A minibinder against a thioredoxin family protein from Winogradskyella

The starting design is a 65-residue minibinder that lays two helices against a largely helical patch of a thioredoxin family protein from Winogradskyella. All structures and binding outcomes described here are predicted by computation, not measured.

Target sequence: MKKYILIAFLSFFTVDSYAQDIKWEKDYPKALRLAEQSNALLLIYFTDGSQPSIEKNIELNILKSKNFKNTIKKSIIILHIDESLDSRNKDYNRRVLSAYNPYKKFPSVRAILPKSRKATSLLTKFDDKDVENFISELNSLKK

Starting binder sequence: MSDEERERIRKLKDELLRRLFPVAEAENATSEQFQRAAARVRESDEIRSEEDVERQVRLFRRLVQ

Modelled complex:
């Protein structure tokens, strides 16, 4: 009985921590620092504005979805690199593309460990099975 | 070259790019220095093994120090 009360209490704290809103950033140096400080993965979302309905659907119904938050087992920071926007950080964004999306696939997603730079595969198809496989890969990243 | 070998080489180059970027960041390499290195990696015929990747990381570090 005491064990179940303790588990429920810890689950309550864990659920709150686990279900907190994921931070969305647009600035790579800031996002990288936050990910390092939080011991979080950096999830990079690449768009170029060429498929706005698909981009909006990925954002709202995948990346911001309750299911995504509940199935990810690691803390994440999301960095949105939108190549359609005129950004003060355009030079940094080009370097991020060269490192993590060198073949310029849009829309796409890749998660990295901020220190080791170990990474998931680049997610370029967003069917349910593809997203499930990506989440499994993300959850399996080791330092 | 087979499709399997082409994909293996692509994965080596992908890894190399990920390893070059933190070096460029740590050494404050210019964007132009990094973009040139990235282009050289993409076009190279000399990246065929993990040993080649390690060599290229060492060469780039020396260049940007």
């Amino acid at each position: 009985m005491k064990k179940y009360i303790l588990i429920a209490f810890l689950s309550f704290f864990t659920v709150d921590s686990y279900a907190q809103d994921i931070k969305w950033e647009k600035d790579y140096p800031k996002a990288l620092r936050l990910a390092e400080q939080s011991n979080a993965l950096l999830l990079i979302y690449f768009t170029d504005g060429s498929q706005p309905s698909i981009e909006k659907n990925i954002e709202l119904n995948i990346l911001k979805s309750k299911n995504f938050k509940n199935t990810i087992k690691k803390s994440i920071i999301i960095l949105h690199i939108d190549e359609s926007l005129d950004s003060r950080n355009k030079d940094y964004n080009r370097r991020v593309l060269s490192a993590y999306n060198p073949y310029k696939k849009f829309p796409s997603v890749r998660a990295i460990l901020p220190k080791s730079r170990k990474a998931t595969s680049l997610l370029t198809k967003f069917d349910d099975k593809d997203v499930e496989n990506f989440i499994s890969e993300l959850n399996s990243l080791k330092k | 070259m087979s499709d399997e070998e082409r994909e293996r080489i692509r994965k080596l180059k992908d890894e190399l790019l990920r390893r070059l970027f933190p070096v460029a960041e740590a050494e404050n390499a210019t964007s132009e220095q990094f973009q040139r290195a990235a282009a050289r990696v993409r076009e190279s015929d000399e990246i065929r093994s993990e040993e080649d990747v390690e060599r290229q990381v060492r060469l780039f570090r020396r260049l940007v120090q």

On the binder's first helix, Phe21 nestles among the target's Tyr28, Arg95, Val96, Ala99 and Tyr100. Binder residues Arg10, Leu17, Arg18 and Pro22 rest on the target's Tyr103, Pro102, Tyr100 and Arg117 respectively, while Asp14 and Glu25 form salt bridges to the target's Arg110 and Arg117. The second helix brings Ser31, Phe34 and Gln35 against the target helix bearing Asp91, Arg94, Arg95 and Ser98. Each step changes the binder and is compared with the current lead, the best design so far.

In the p.Leu17Ile+p.Arg42Lys variant, the binder's predicted hold on the target is weaker. Leu17 lies against the target's Pro102, whereas Arg42 only grazes Ser98 and Pro102 there. The variant has no reliable placement. Isoleucine branches close to the backbone and may fit less well than leucine, but the two changes cannot be judged separately.

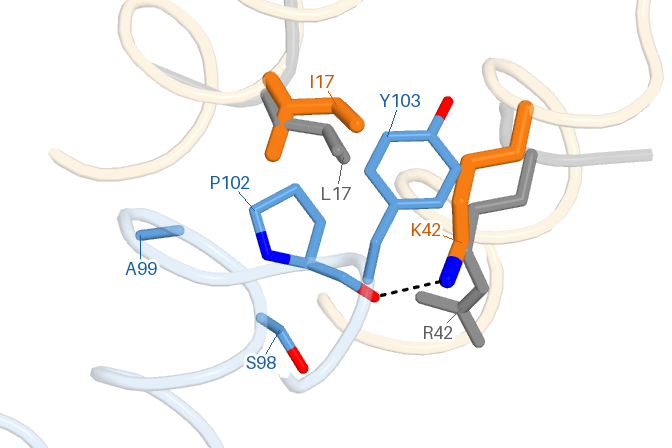
The p.Leu17Ile+p.Arg42Lys changes near the target's Ser98, Pro102 and Tyr103, with old side chains in gray, new ones in orange and target residues in blue. In every panel, a dashed line is a polar contact in that particular model; the discussion ignores those that don't recur across predictions.

Versus the current lead, p.Asp14Asn+p.Leu17Glu is predicted to be the weaker binder. Asparagine lacks the charge that pairs Asp14 with the target's Arg110, and glutamate puts a charge where leucine meets the target's nonpolar Pro102. Either could explain why no convincing complex emerges.

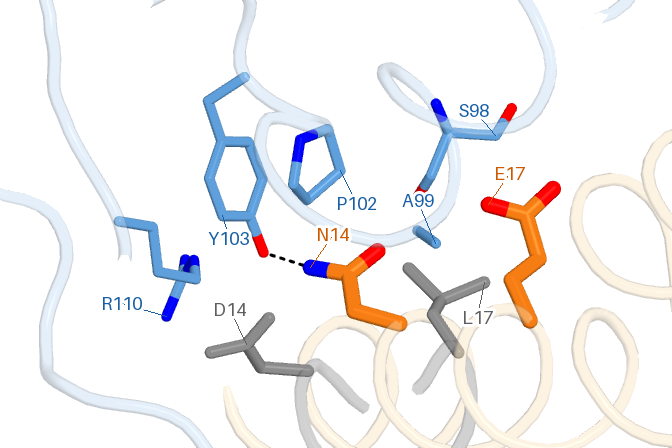
The p.Asp14Asn+p.Leu17Glu changes beside the target's Pro102 and Arg110.

If p.Gln35Glu is made, binding is predicted to be far better. Gln35 hydrogen-bonds to the target's Ser98 and the backbone of Arg94. Glu35 keeps the Ser98 bond, bonds to the backbone of Arg95 instead, and lies along both arginines. A negative charge of nearly the same shape plausibly suits this positive patch. The binder's Leu17 also gains contact with the target's Ala99, and Phe21 with Tyr92. This variant becomes the current lead.

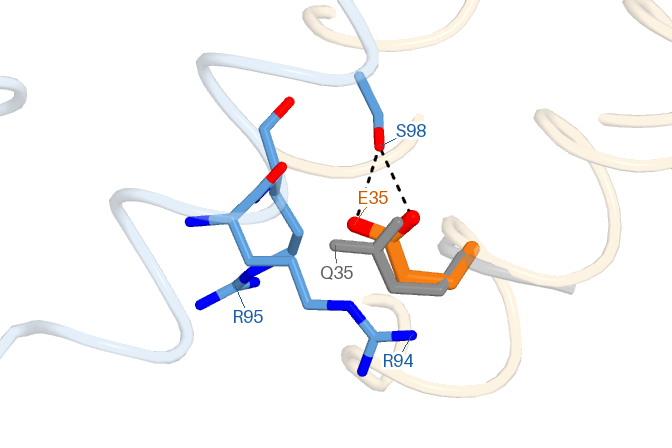
The p.Gln35Glu change among the target's Arg94, Arg95 and Ser98.

With p.Pro22Ile+p.Ser31Glu, the modelled grip on the target is much weaker. In the lead, Pro22 touches the target's Arg117 and Ser31 its Arg95. Both replacements are larger, and removing proline may also alter the shape of the first helix. The variant finds no dependable pose, and this step alone cannot say which change matters.

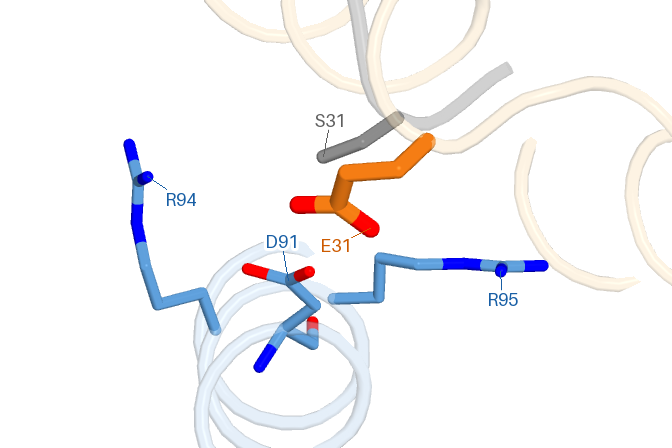
The p.Ser31Glu change near the target's Asp91, Arg94 and Arg95.

Against the current lead, p.Leu17Phe is probably a far weaker binder. Leu17 now fits against the target's Ala99 and Pro102. Phenylalanine is also hydrophobic, yet the model cannot place the variant with confidence, suggesting that a broad, rigid ring suits this spot poorly.

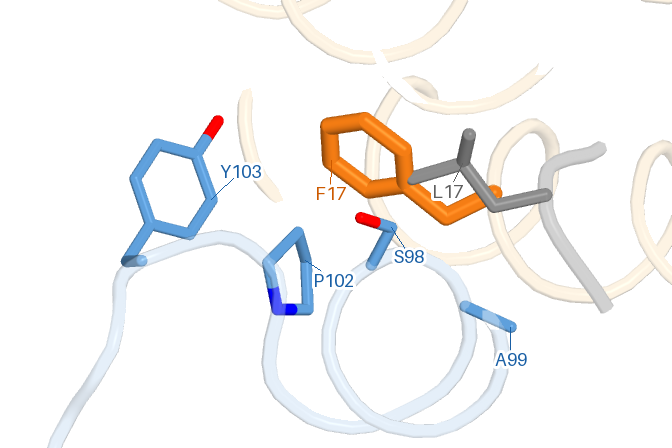
The p.Leu17Phe change beside the target's Ala99 and Pro102.

If p.Arg10Tyr+p.Ser31Glu is introduced, binding is likely to be better. Arg10 only brushes the target's Tyr103 in the lead, whereas Tyr10 settles against it. Glu31 keeps serine's contact with the target's Arg95 and adds a salt bridge to Arg94, despite the like charge of nearby Asp91. The binder's Glu25 also comes to rest on the target's Tyr28. The two changes share the credit and are carried forward in the new lead. Since Glu31 is accommodated here, p.Pro22Ile becomes the likelier cause of the earlier loss.

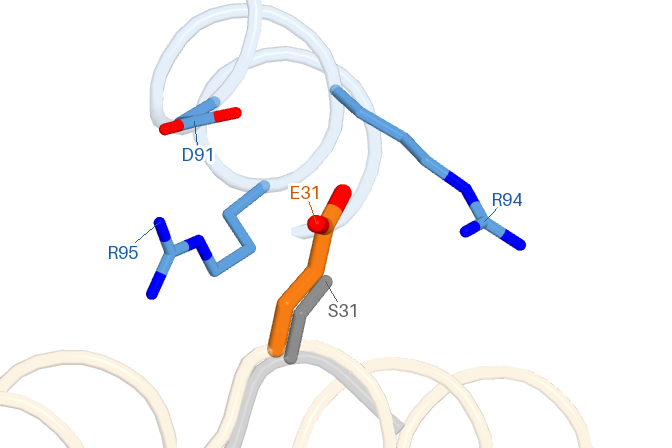
The p.Ser31Glu change with the target's Asp91, Arg94 and Arg95.

In the p.Glu25Gln+p.Glu35Ala variant, the computed hold is far weaker. Glu25 hydrogen-bonds to the target's Tyr28 and pairs with Arg117, while Glu35 in the current lead bridges to the target's Arg94 alongside its hydrogen bonds. Both charges are removed, and alanine has no polar side chain at all. No trustworthy pose results, with neither change isolated.

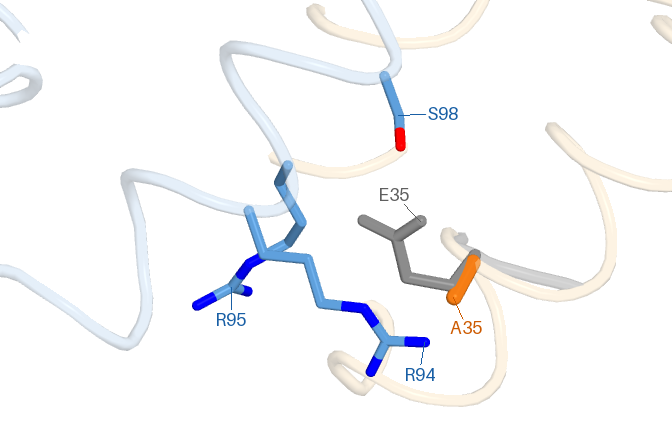
The p.Glu35Ala change near the target's Arg94, Arg95 and Ser98, with the variant laid onto the earlier design's pose.

Compared with the current lead, p.Glu31Gln is expected to bind much more weakly. Gln31 touches the target's Asp91 and Arg95 but cannot keep the salt bridge to Arg94. Neither relief from the Asp91 repulsion nor a new contact between the binder's Arg42 and the target's Tyr103 makes up the loss. As the two side chains are so alike in size, the negative charge appears to be what counts.

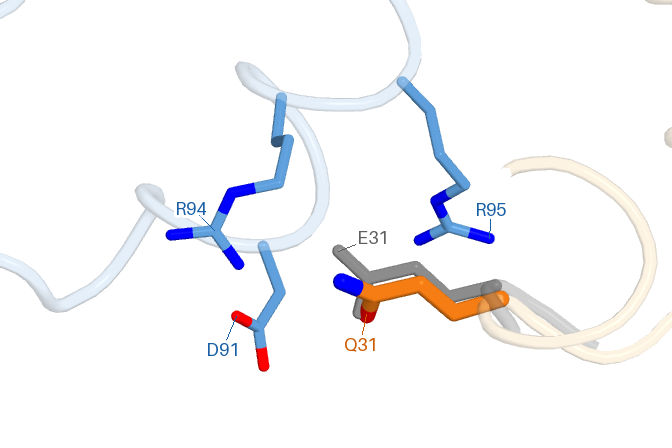
The p.Glu31Gln change beside the target's Asp91, Arg94 and Arg95.

If p.Glu25Tyr+p.Glu31Arg is made, binding is likely to be far poorer. The lead's glutamates pair with the target's Arg117 and Arg94 respectively. Tyrosine trades one charge for bulk, and arginine reverses the other. Either may contribute to the lack of a well-defined complex.

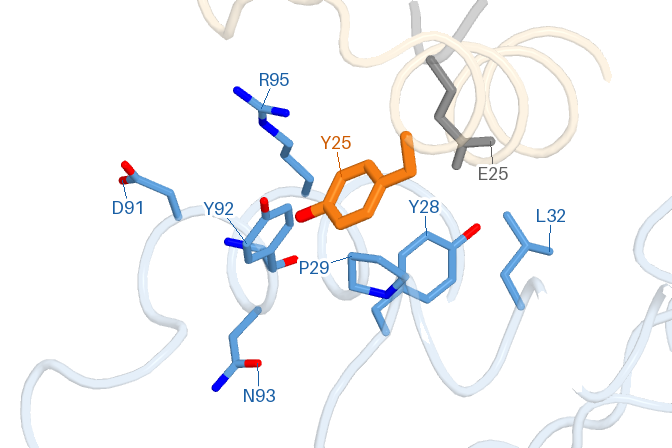
The p.Glu25Tyr change near the target's Tyr28, Leu32, Tyr92 and Arg95.

With p.Arg18Phe, the predicted hold on the target is much weaker. Arg18 lies along the target's Tyr100 and Ala119 and hydrogen-bonds to the backbone of Arg117, though it sits near the like-charged Arg110. Phenylalanine cannot donate that bond, which may be why the variant's position is left uncertain.

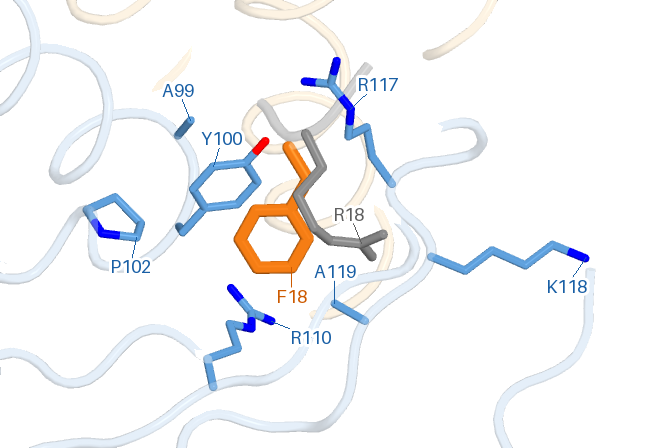
The p.Arg18Phe change near the target's Tyr100, Arg110, Arg117 and Ala119, with the variant laid onto the earlier design's pose.

Versus the current lead, p.Arg18Glu is probably a much weaker binder. Glutamate might seem a natural partner for the target's Arg110, but the binder adopts a different pose, with Glu18 bridging to the target's Arg94 and Arg95 and touching Ser98. Both replacements at position 18 suggest that arginine's reach and backbone hydrogen bond outweigh the nearby repulsion.

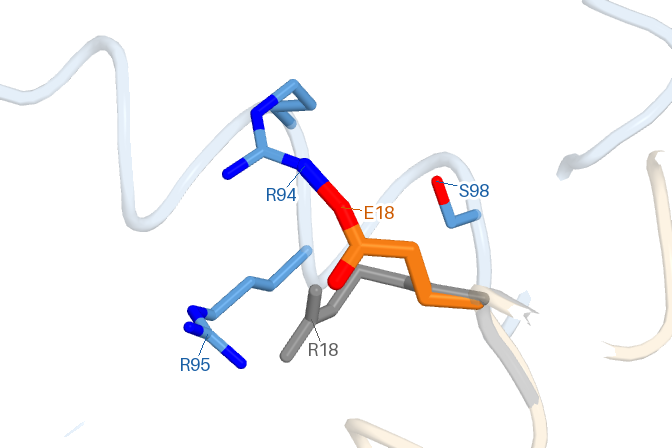
The p.Arg18Glu change with the target's Arg94, Arg95 and Ser98, the old binder laid onto the new pose.

If p.Leu17Tyr is introduced, binding is expected to be far poorer. A large ring with a polar tip replaces leucine against the target's Ala99 and Pro102, and no credible binding arrangement is found. As with phenylalanine, the ring's shape is a plausible cause.

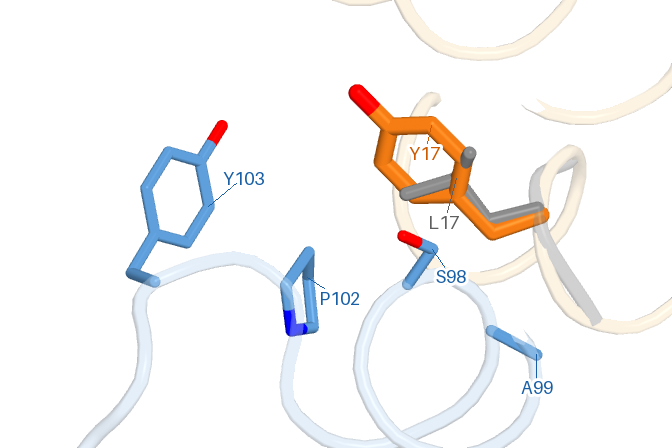
The p.Leu17Tyr change near the target's Ala99, Pro102 and Tyr103, with the variant laid onto the earlier design's pose.

In p.Leu17Phe, now made on the lead carrying Tyr10 and Glu31, the modelled hold is far weaker. This time a pose is obtained, with Phe17 keeping the target's Ala99 and Pro102 and reaching Tyr103. Elsewhere, however, Arg18 loses its bond to the target's Arg117 backbone, Phe21 its contact with the target's Tyr92, and Glu25 its packing against the target's Tyr28. The ring seems to gain locally by unsettling the rest of the helix.

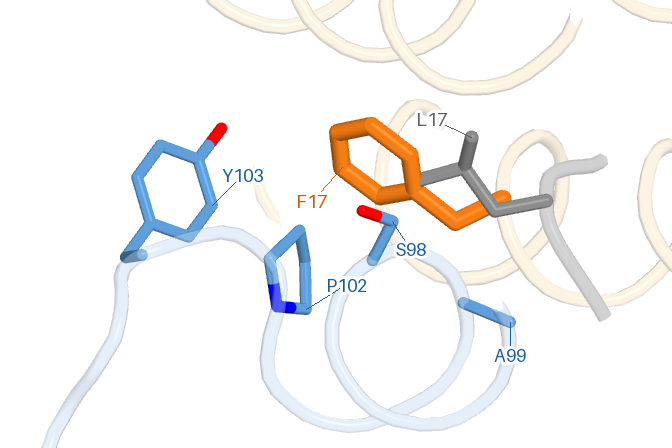
The p.Leu17Phe change against the target's Ala99, Pro102 and Tyr103.

Relative to the current lead, p.Glu35Trp is predicted to be a far weaker binder. Tryptophan is bulky and neutral, a poor substitute for a carboxylate that pairs with the target's Arg94 and bonds to Ser98 and the Arg95 backbone. Losing that polar fit may explain why the variant cannot be reliably placed.

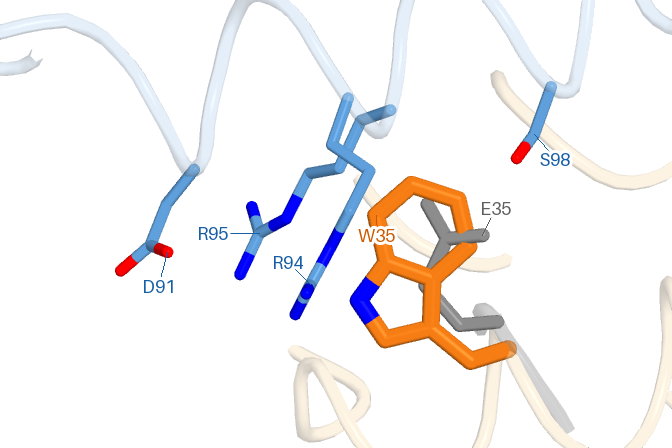
The p.Glu35Trp change near the target's Arg94, Arg95 and Ser98.

If p.Tyr10Ile+p.Phe21Gln is made, binding is likely to be much poorer. Isoleucine removes the ring that meets the target's Tyr103, and polar glutamine replaces the one enclosed by the target's Tyr28, Tyr92, Arg95, Val96, Ala99 and Tyr100. No clear pose survives. The extensive packing of Phe21 makes its loss the stronger suspect, though neither change is tested alone.

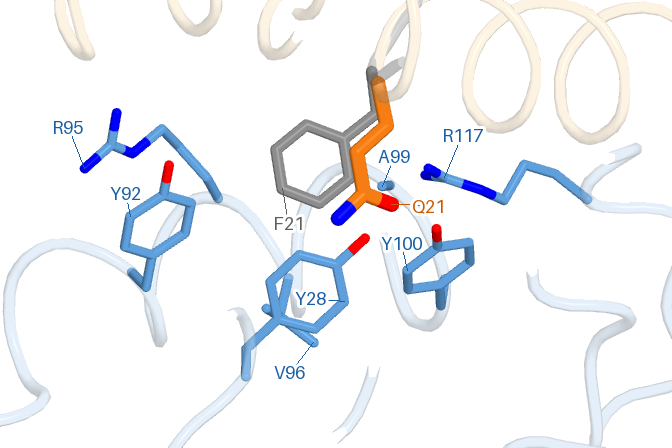
The p.Phe21Gln change among the target's Tyr28, Tyr92, Val96 and Tyr100, with the variant laid onto the earlier design's pose.

In the p.Glu31Arg+p.Phe34Glu variant, the predicted hold is far weaker. Arg31 pairs with the target's Asp91 but now faces Arg94 with a like charge. Glu34 bridges to the target's Arg95 but gives up phenylalanine's contact with Ala99. The binder's Arg42 reaches the target's Tyr103, while Glu25 disengages from the target's Tyr28 and Glu35 no longer lies along its Arg94. The new salt bridges apparently do not repay these losses.

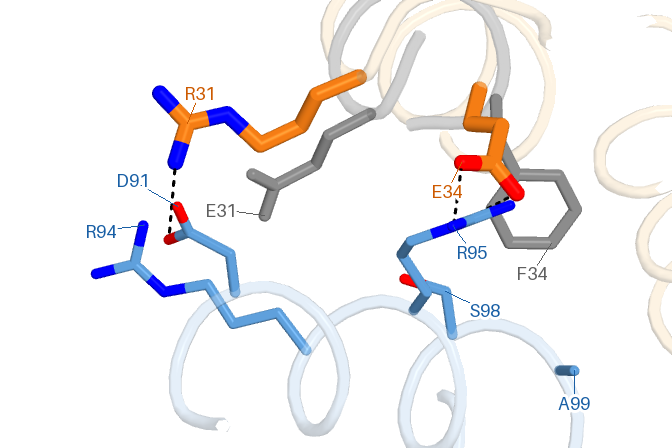
The p.Glu31Arg+p.Phe34Glu changes beside the target's Asp91, Arg94, Arg95 and Ala99.

The best design overall is p.Arg10Tyr+p.Ser31Glu+p.Gln35Glu, which has a confidently modelled interface and is predicted to bind far better than the start.

Final binder sequence: MSDEERERIYKLKDELLRRLFPVAEAENATEEQFERAAARVRESDEIRSEEDVERQVRLFRRLVQ

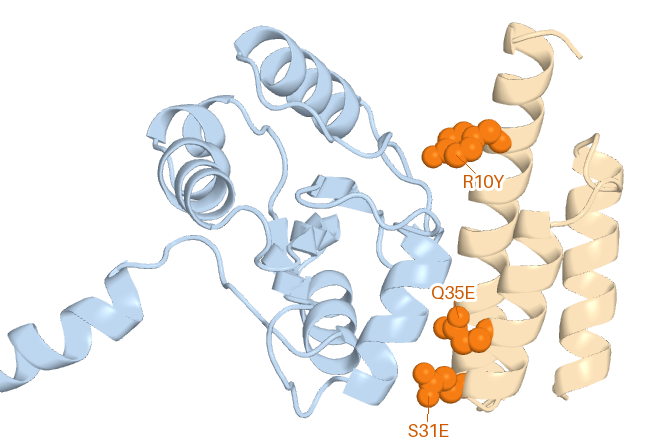
The whole final complex, with the target in pale blue, the binder in pale orange and side chains that differ from the start as orange spheres.

For this target, the predictions favor glutamates at binder positions 31 and 35, facing the target's Arg94 and Arg95, with glutamine a much poorer choice at either. They favor leucine at 17 against the target's Ala99 and Pro102, and arginine at 18 reaching the target's Arg117 backbone. Phe21 appears to be the hydrophobic anchor, supported by Tyr10, Pro22 and Phe34, while Asp14 and Glu25 complement the target's Arg110 and Arg117. The case for these six is less direct, since each is changed only in combination.

The predictions argue against aromatic rings at binder positions 17, 18 and 35, and against neutralizing or reversing the charges on the interface glutamates or Arg18. A nearby like charge is not reason enough to replace a residue, and a new contact is favored only if the rest of the interface stays seated.